# Fitting an antibody to the toxin ParE1/3/4

How does a binder grip a surface that is both oily and charged? The site on ParE1/3/4, a toxin from Mesorhizobium, is mostly helical and mixes aromatic rings and leucines with acidic and basic side chains. Covering the oily parts releases water, but covering a charge is costly unless it gains a partner.

The target sequence: MAYKVTYRPLAVGDLDRIYDFIALDSAERAFSYVSRIRDHCDKLSEMPERGVPRDDLAPGVRTLSFERRVLIAYRVDHNAVRIVRVFYAGQDFPSEWVES

The starting antibody Fv: VH: EVQLQQSGPELVQPGASVKISCKTSGYIYTINAIHWVKQSHGKSLEWIGGILTDIGETSYKQSFKDKATLTVDKSSSTAYMELNSLTSEDSAVYYCATTRFKYWGQGTLVTVSA VL: DILLTQSPAILSVSPGERVSFSCRASQSVKNFLHWFQQRINGSPRLLIEYANRLKSGIPSRFSGSGSGTDFTLTINSVESEDIADYYCQQLLSKPLTFGSGTKLEIK

Modelled complex:
């Protein structure tokens, strides 16, 4: 049974940050890169426990890397995967976990 | 919801400068780009430029490079556009808009009186 | 600069009719084409992203199609609140550009 993958408001905003950063130079590369990140996240529908448990960040959080430059943070509930944050290389992890 | 609140209308003399503000509020979404758009009376929309709010990097349409200056104050979540050396051709409504133009401010009317 | 040509300049239709707006780019913009509505005295309102993605909160009577150089915005059953100007915008290359607009009038 496939899990439904959803994106929380902060994760959408994180993706918009990545888009805008790249789009200053190339809108096409920005669109392609963010699309590939989303495709990678969407594969969690079939393998929701693929990511590494990261209870050190917050209880129940898992992380999945993309091309060594993106860290995807998510939670698994019943039949859903919730993408809560998307971090890009060179960003500091927050000292206190914030999600929506 | 994300909201953009612009400063009020301006009536100015030719040769003066004006600085328009655009304050963002709403969700805790990070707003990373603010774009500015000119709309002259009865005419289409014209992109002026944009600014990345986190690092202040700007991009301008060539025709506006010497006319407009975009800045941001991160502590107040406010972007600014300054228009210099105003002429009657600068009379227009000016909008700010977010990433990919998803949200727009209410517009700021600038009238340059002869 | 990429020129966006919108036609016709004015559309006049009755409530409940289907209407289509045309936007043609002077060179390919791939799918980097957005559609906006602007009511009288209002700000532009994003309707369609990337040629065919309906923005959240926009009524389902709006749809977009096309790619490359030829794009269409469609309202499948026009309502009185749809009286507005409609603009296309390309976001592929700088400077970002908008079409000249099409005015929708409802009889």
């Amino acid at each position: 049974m496939a899990y439904k993958v959803t994106y929380r408001p902060l994760a959408v905003g994180d993706l918009d940050r990545i888009y805008d950063f790249i789009a200053l130079d190339s809108a096409e590369r920005a669109f392609s890169y963010v699309s590939r990140i989303r495709d990678h996240c969407d594969k969690l529908s079939e393998m929701p426990e693929r990511g590494v448990p990261r209870d050190d960040l917050a209880p129940g959080v898992r992380t999945l890397s993309f091309e060594r430059r993106v860290l995807i943070a998510y939670r698994v509930d019943h039949n859903a995967v919730r993408i809560v944050r998307v971090f890009y290389a060179g960003q500091d992890f927050p000292s206190e976990w914030v999600e929506s | 919801e994300v909201q953009l609140q612009q400063s009020g209308p301006e009536l100015v003399q030719p040769g003066a400068s004006v600085k328009i503000s655009c304050k963002t509020s709403g969700y805790i979404y990070t707003i990373n780009a603010i774009h500015w758009v000119k709309q002259s009376h009865g005419k289409s929309l014209e992109w002026i430029g944009g600014i990345l709010t986190d690092i202040g990097e700007t991009s301008y349409k060539q025709s506006f490079k010497d006319k407009a200056t975009l800045t941001v104050d991160k502590s107040s979540s406010t972007a600014y556009m300054e228009l210099n050396s105003l002429t009657s051709e600068d009379s227009a409504v000016y909008y700010c808009a977010t990433t990919r133009f998803k949200y727009w401010g209410q517009g700021t009317l600038v009238t340059v009186s002869a | 600069d990429i020129l966006l040509t919108q036609s016709p300049a004015i559309l006049s239709v009755s409530p409940g009719e289907r209407v289509s707006f045309s936007c043609r780019a002077s060179q390919s913009v791939k799918n980097f084409l957005h559609w906006f509505q602007q009511r009288i005295n209002g700000s532009p309102r994003l309707l369609i992203e990337y040629a065919n993605r309906l923005k959240s909160g926009i009524p389902s009577r709006f749809s977009g199609s096309g790619s490359g150089t030829d794009f269409t915005l469609t309202i499948n059953s026009v309502e009185s609140e749809d009286i507005a100007d409609y603009y296309c915008q390309q976001l592929l290359s700088k400077p970002l550009t908008f079409g000249s607009g099409t005015k929708l009038e409802i009889k």

Every structure and outcome here is a computer prediction, untested by experiment. H: and L: mark the antibody's heavy and light chains, each numbered sequentially, and unprefixed residues belong to the target. Each variant is built on, and compared with, the parent: the best design so far.

## H:T99S/L:N31F

Problem: H:T99 in CDR-H3 hydrogen-bonds to D20, while L:N31 in CDR-L1 only grazes F31. Would H:T99S/L:N31F disrupt binding?

Solution: No, predicted binding improves, and this becomes the parent. Serine keeps the hydrogen bond, and the new ring rests against F31, although H:N32 loses touch with D20. Covering an aromatic side chain plausibly helps, but neither swap is tested alone.

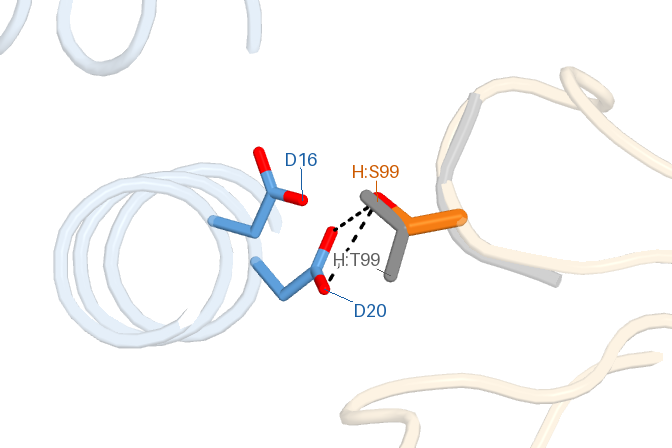
H:T99S beside D16 and D20, with the old side chain gray, the new one orange and target residues blue. Here and below, any dashes link polar atoms that lie close in one sampled model; a bond that most other predictions lack is treated as absent in the text.

## H:E57D/L:F32A

Problem: H:E57 in CDR-H2 touches L24, and L:F32 in CDR-L1 covers A27, E28 and F31. What would you expect H:E57D/L:F32A to do to binding strength?

Solution: Weaken it greatly, by prediction, so the parent stays. Aspartate still reaches L24, but alanine makes no steady contact, and L:F31 loses its hold on F31. The missing ring is the likelier cause, though the swaps come together.

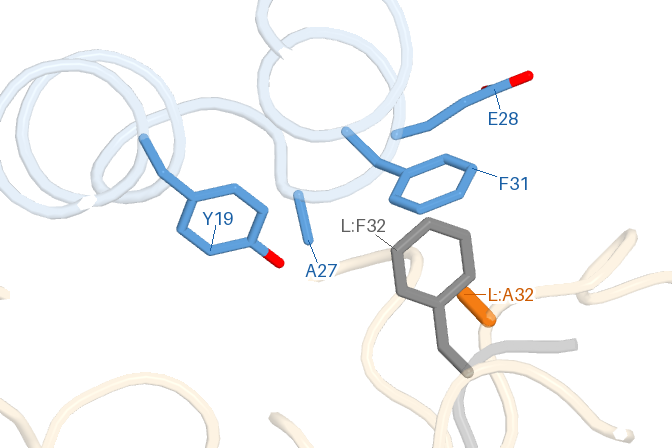
L:F32A near Y19, A27, E28 and F31.

## H:I31S

Problem: H:I31 in CDR-H1 has no steady target contact. Suppose someone swaps in serine. Is that an upgrade for binding?

Solution: Yes, a predicted upgrade, and it is carried forward. Serine makes no steady contact either, but the H:A33 backbone gains a hydrogen bond to D20 and H:S99 meets D16, while H:N32 loses its bond to the G13 backbone. The benefit seems indirect, perhaps from the loop settling differently.

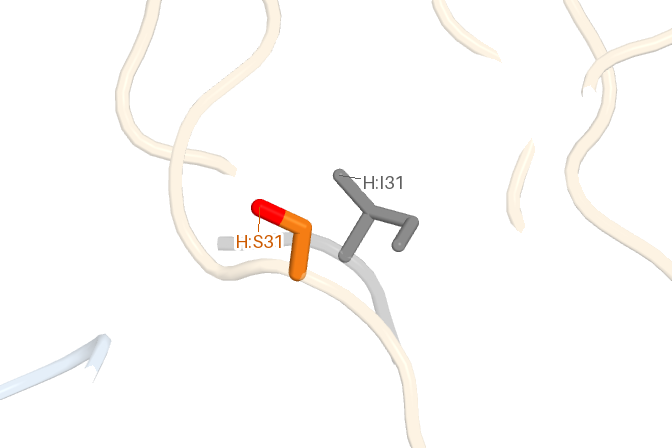
H:I31S, with no target residue close enough to draw.

## H:R100F

Problem: H:R100 in CDR-H3 forms a salt bridge with D16 and lies against Y19. Would H:R100F disrupt binding?

Solution: Yes, modelled binding weakens, and arginine stays. Phenylalanine touches both residues but cannot pair with a charge, and the contacts just gained by H:A33 and H:S99 vanish. D16 probably needs its positive partner.

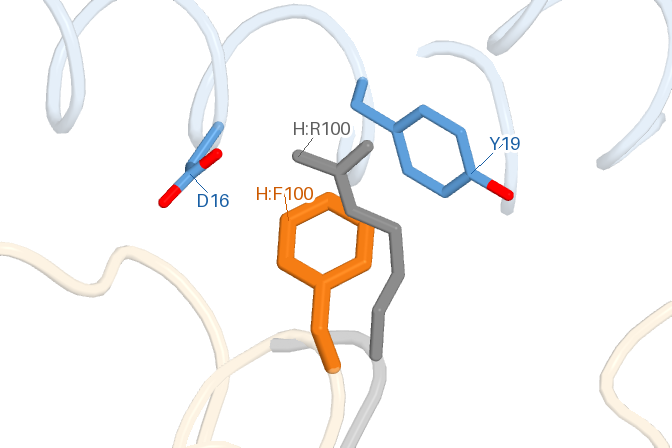
H:R100F beside D16 and Y19.

## H:L52V/L:Y50F

Problem: H:L52 in CDR-H2 spans D20, F21 and L24, while L:Y50 in CDR-L2 hydrogen-bonds to Y19 and touches F31. What, if anything, should H:L52V/L:Y50F do to binding?

Solution: It is predicted to weaken it, and the pair is dropped. The shorter valine reaches only L24. Phenylalanine contacts Y19 and F31 but lacks the hydroxyl for the hydrogen bond. Either loss could be responsible.

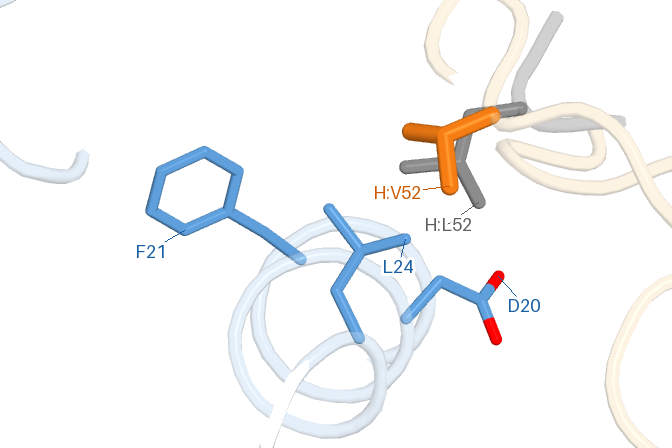
H:L52V near D20, F21 and L24.

## L:L91F/L:L92M

Problem: In CDR-L3, L:L91 brushes A27, and L:L92 brushes A27 and E28. Would swapping in L:L91F/L:L92M be an upgrade?

Solution: No, a computed downgrade, so the parent stands. Phenylalanine sits more firmly on A27 and methionine on E28, but H:K102 loses a salt bridge with D16, and H:S99 leaves D16 too. Closer contact here may cost more elsewhere than it earns.

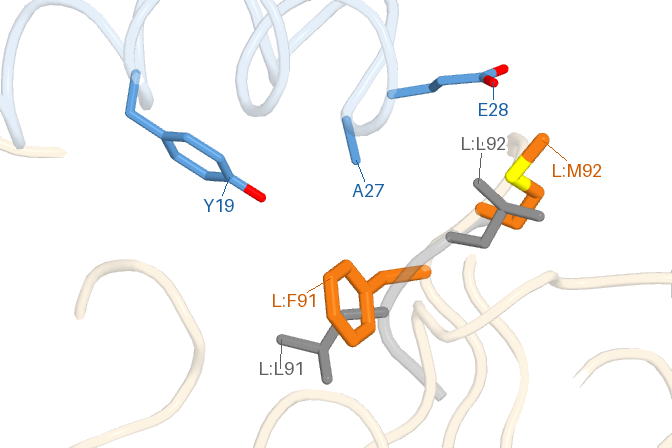
L:L91F/L:L92M near Y19, A27 and E28.

## H:N32Q/L:K94F

Problem: H:N32 in CDR-H1 touches R17, and L:K94 in CDR-L3 hydrogen-bonds to the backbone of L24. Would H:N32Q/L:K94F disrupt binding?

Solution: No, it enhances predicted binding, and this becomes the parent. Glutamine only skims D16 and D20, while phenylalanine settles against L24. A ring may suit that leucine better than a charge does, but the credit cannot be divided.

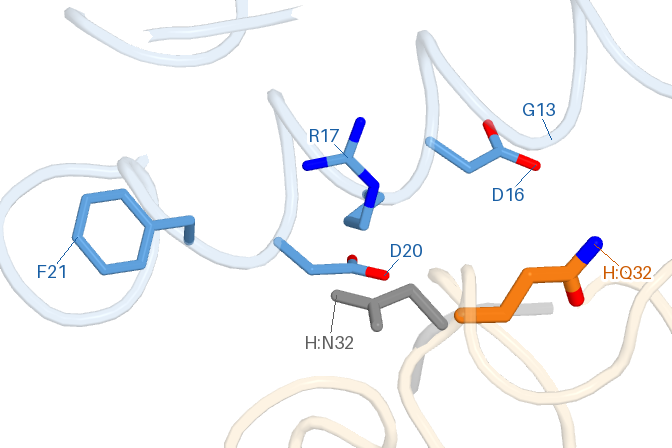
H:N32Q near G13, D16, R17, D20 and F21.

## L:F32Y

Problem: L:F32 lies against A27, E28 and F31. What would you expect from L:F32Y, which adds just a hydroxyl?

Solution: Much weaker modelled binding, so the swap is rejected. Tyrosine touches the same residues, so the contacts do not explain the drop. Perhaps the hydroxyl finds neither room nor a partner.

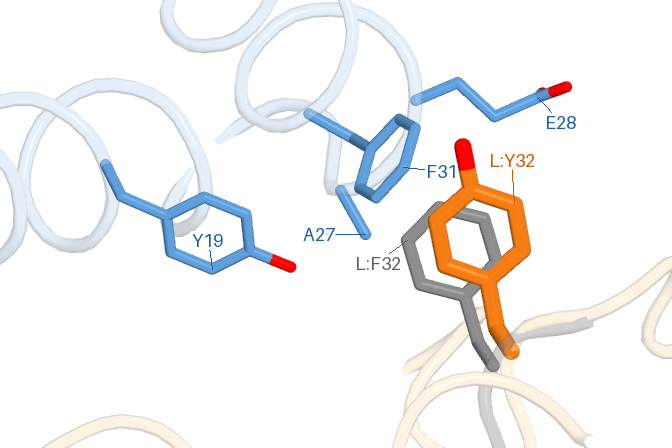
L:F32Y beside Y19, A27, E28 and F31.

## L:F32N

Problem: Suppose the same ring over A27, E28 and F31 gives way to asparagine. Is L:F32N an upgrade?

Solution: No, a large predicted downgrade, and phenylalanine stays. The complex cannot be placed with confidence, so no new contacts can be read. A small polar amide is presumably a poor substitute for a broad nonpolar face.

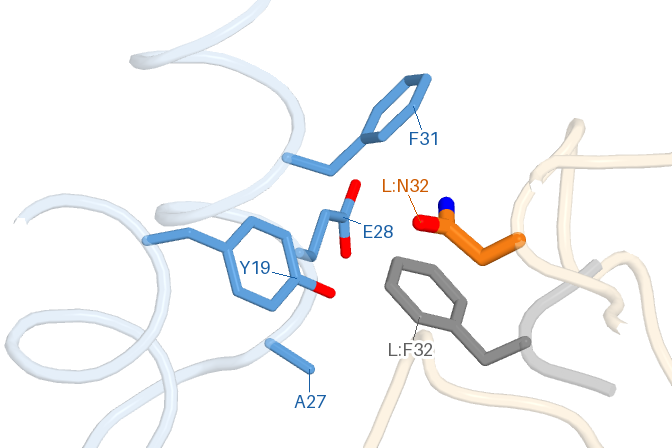
L:F32N with Y19, A27, E28 and F31.

## H:T30I/L:F32W

Problem: H:T30 in CDR-H1 has no steady target contact, while L:F32 meets A27, E28 and F31. Would H:T30I/L:F32W disrupt binding?

Solution: Yes, predicted binding falls sharply, and neither swap is kept. Isoleucine stays clear of the target. Tryptophan retains the ring's contacts, but L:Y50 loses its hydrogen bond to Y19. Crowding by the larger ring is plausible, though H:T30I may contribute.

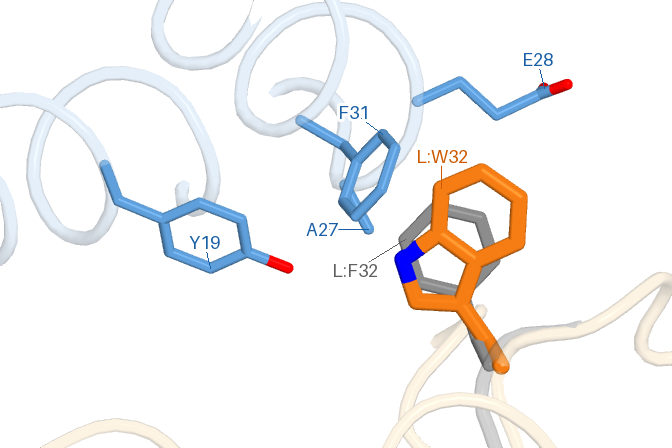
L:F32W beside Y19, A27, E28 and F31.

## H:I28V/H:S59I

Problem: H:I28 in CDR-H1 rests on L10, and H:S59 in CDR-H2 has no steady contact. What should H:I28V/H:S59I do to binding strength?

Solution: Probably nothing, by prediction, so the parent remains. Valine only grazes L10, while isoleucine gains contact with L24. The changes may cancel, or both may matter little.

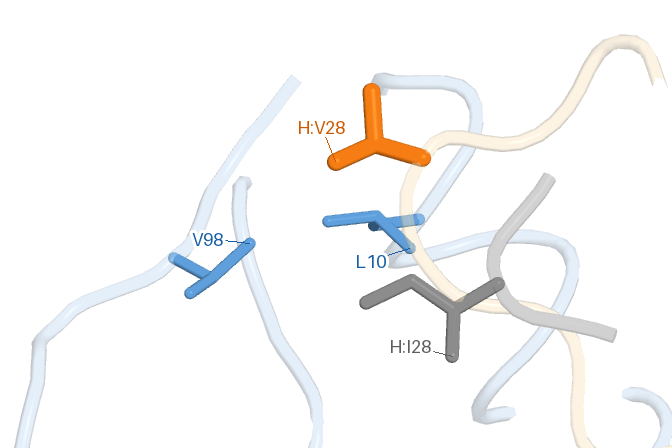
H:I28V near L10 and V98, with the old binder laid onto the new pose.

## L:K30E/L:R53K

Problem: L:K30 in CDR-L1 forms a salt bridge with E28, and L:R53 in CDR-L2 leans on F31. Suppose we try L:K30E/L:R53K. Does binding gain?

Solution: No, the prediction is a downgrade, and the pair is discarded. Glutamate puts a like charge beside E28, and lysine hardly reaches F31. Repulsion is a likely cause, although the thinner cover on F31 may add to it.

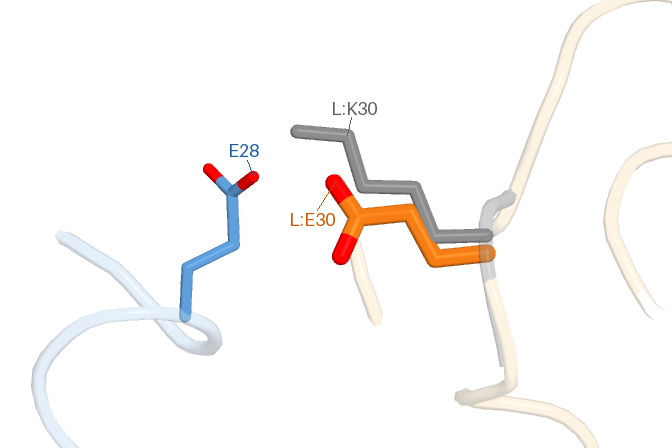
L:K30E beside E28.

## H:S31H/H:R100P

Problem: In the current parent H:S31 touches R17, while H:R100 pairs with D16 and lies against Y19. Would H:S31H/H:R100P disrupt binding?

Solution: Yes, modelled binding suffers badly, so the parent holds. Histidine still meets R17, but proline makes no steady contact, and H:S99 loses D16. Proline is the main suspect, since it removes the charge and may also distort the loop.

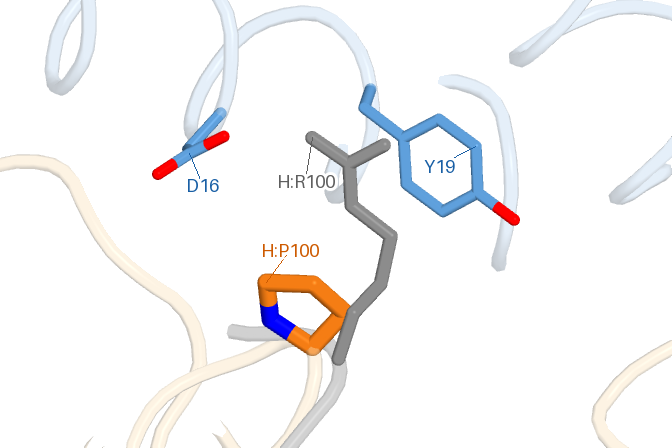
H:R100P near D16 and Y19.

## L:F94W

Problem: L:F94 sits against L24. What would you expect L:F94W to do, if anything?

Solution: Probably nothing: predicted binding is about the same, and phenylalanine stays. Tryptophan hydrogen-bonds to the L24 backbone, apparently an even trade for the nonpolar contact.

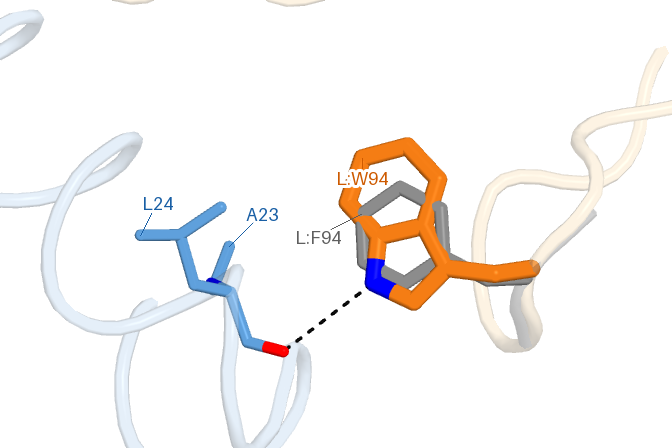
L:F94W near A23 and L24.

## H:S99Q

Problem: H:S99 touches D16 and hydrogen-bonds to D20. Would swapping in glutamine be an upgrade?

Solution: No, a steep computed downgrade, and serine is retained. Glutamine contacts Y19 and D20 without the hydrogen bond, while H:L52 and H:I55 both lose F21. Serine and threonine each make that bond, so a short hydroxyl side chain seems to fit where a longer one pushes the surfaces apart.

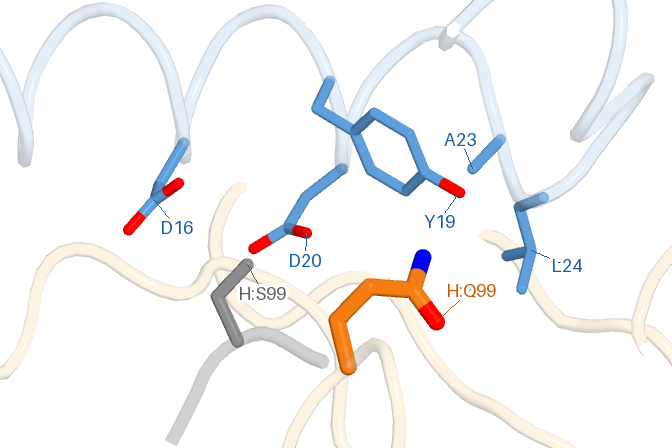
H:S99Q among D16, Y19, D20, A23 and L24.

## H:I28L/H:S31Y

Problem: H:I28 contacts L10, and H:S31 contacts R17. Would H:I28L/H:S31Y disrupt binding?

Solution: No, predicted binding looks undisturbed, and the parent is unchanged. Leucine keeps L10, while tyrosine just brushes R17. This edge appears tolerant, so the earlier gain from H:I31S is probably not simply a matter of size.

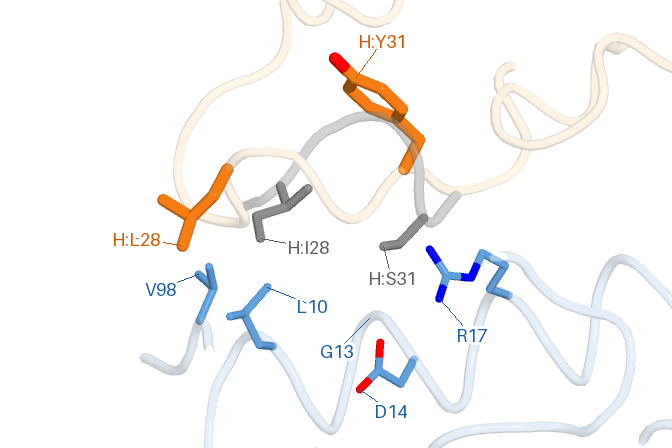
H:I28L/H:S31Y near L10, G13, D14, R17 and V98.

## H:R100M/L:L92E

Problem: H:R100 bridges to D16 and lies against Y19, and L:L92 now rests on E28. What should H:R100M/L:L92E do to binding strength?

Solution: Weaken it severely, by prediction, and both swaps are dropped. Methionine touches D16 and Y19 without a salt bridge, echoing H:R100F. Glutamate leaves E28, perhaps repelled, and only grazes A27. Both swaps could hurt.

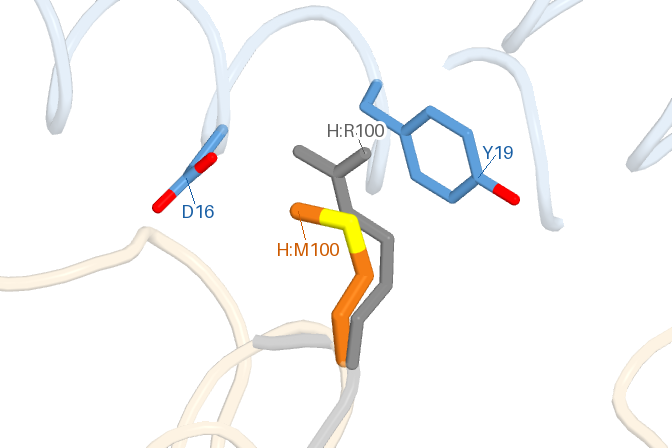
H:R100M beside D16 and Y19.

## What the target wants

The best design overall carries H:I31S/H:N32Q/H:T99S/L:N31F/L:K94F. It is predicted to bind far better than the starting antibody, with a confidently modelled interface.

Its sequence: VH: EVQLQQSGPELVQPGASVKISCKTSGYIYTSQAIHWVKQSHGKSLEWIGGILTDIGETSYKQSFKDKATLTVDKSSSTAYMELNSLTSEDSAVYYCATSRFKYWGQGTLVTVSA VL: DILLTQSPAILSVSPGERVSFSCRASQSVKFFLHWFQQRINGSPRLLIEYANRLKSGIPSRFSGSGSGTDFTLTINSVESEDIADYYCQQLLSFPLTFGSGTKLEIK

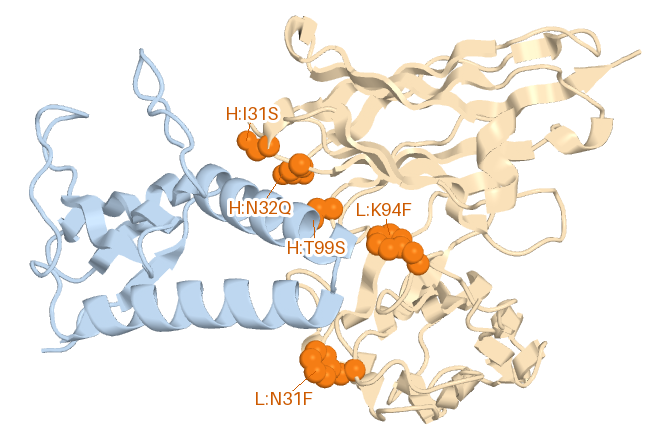
The whole final complex, with the target pale blue, the binder pale orange and side chains that differ from the start as orange spheres.

The predictions favor a partner for each charge. H:R100 and H:K102 meet D16, H:D54 meets R17, and L:K30 meets E28. D20 takes hydrogen bonds from a short hydroxyl side chain at H:99 and from the H:A33 backbone. Of these residues, H:R100 and H:S99 have support from single swaps.

On the nonpolar surface, they favor phenylalanine at L:32 over every alternative tried. Around it, the best design covers F31 with L:F31, L:Y50 and L:R53, and L:Y50 also hydrogen-bonds to Y19. H:L52 and H:I55 cover F21, and either phenylalanine or tryptophan at L:94 suits L24. H:28 and H:31 appear more forgiving.

The predictions argue against changing the ring at L:32, removing the charge at H:100 or putting a long side chain at H:99. Less certainly, because the evidence comes from paired swaps, they discourage acids near E28 and extra bulk at L:91.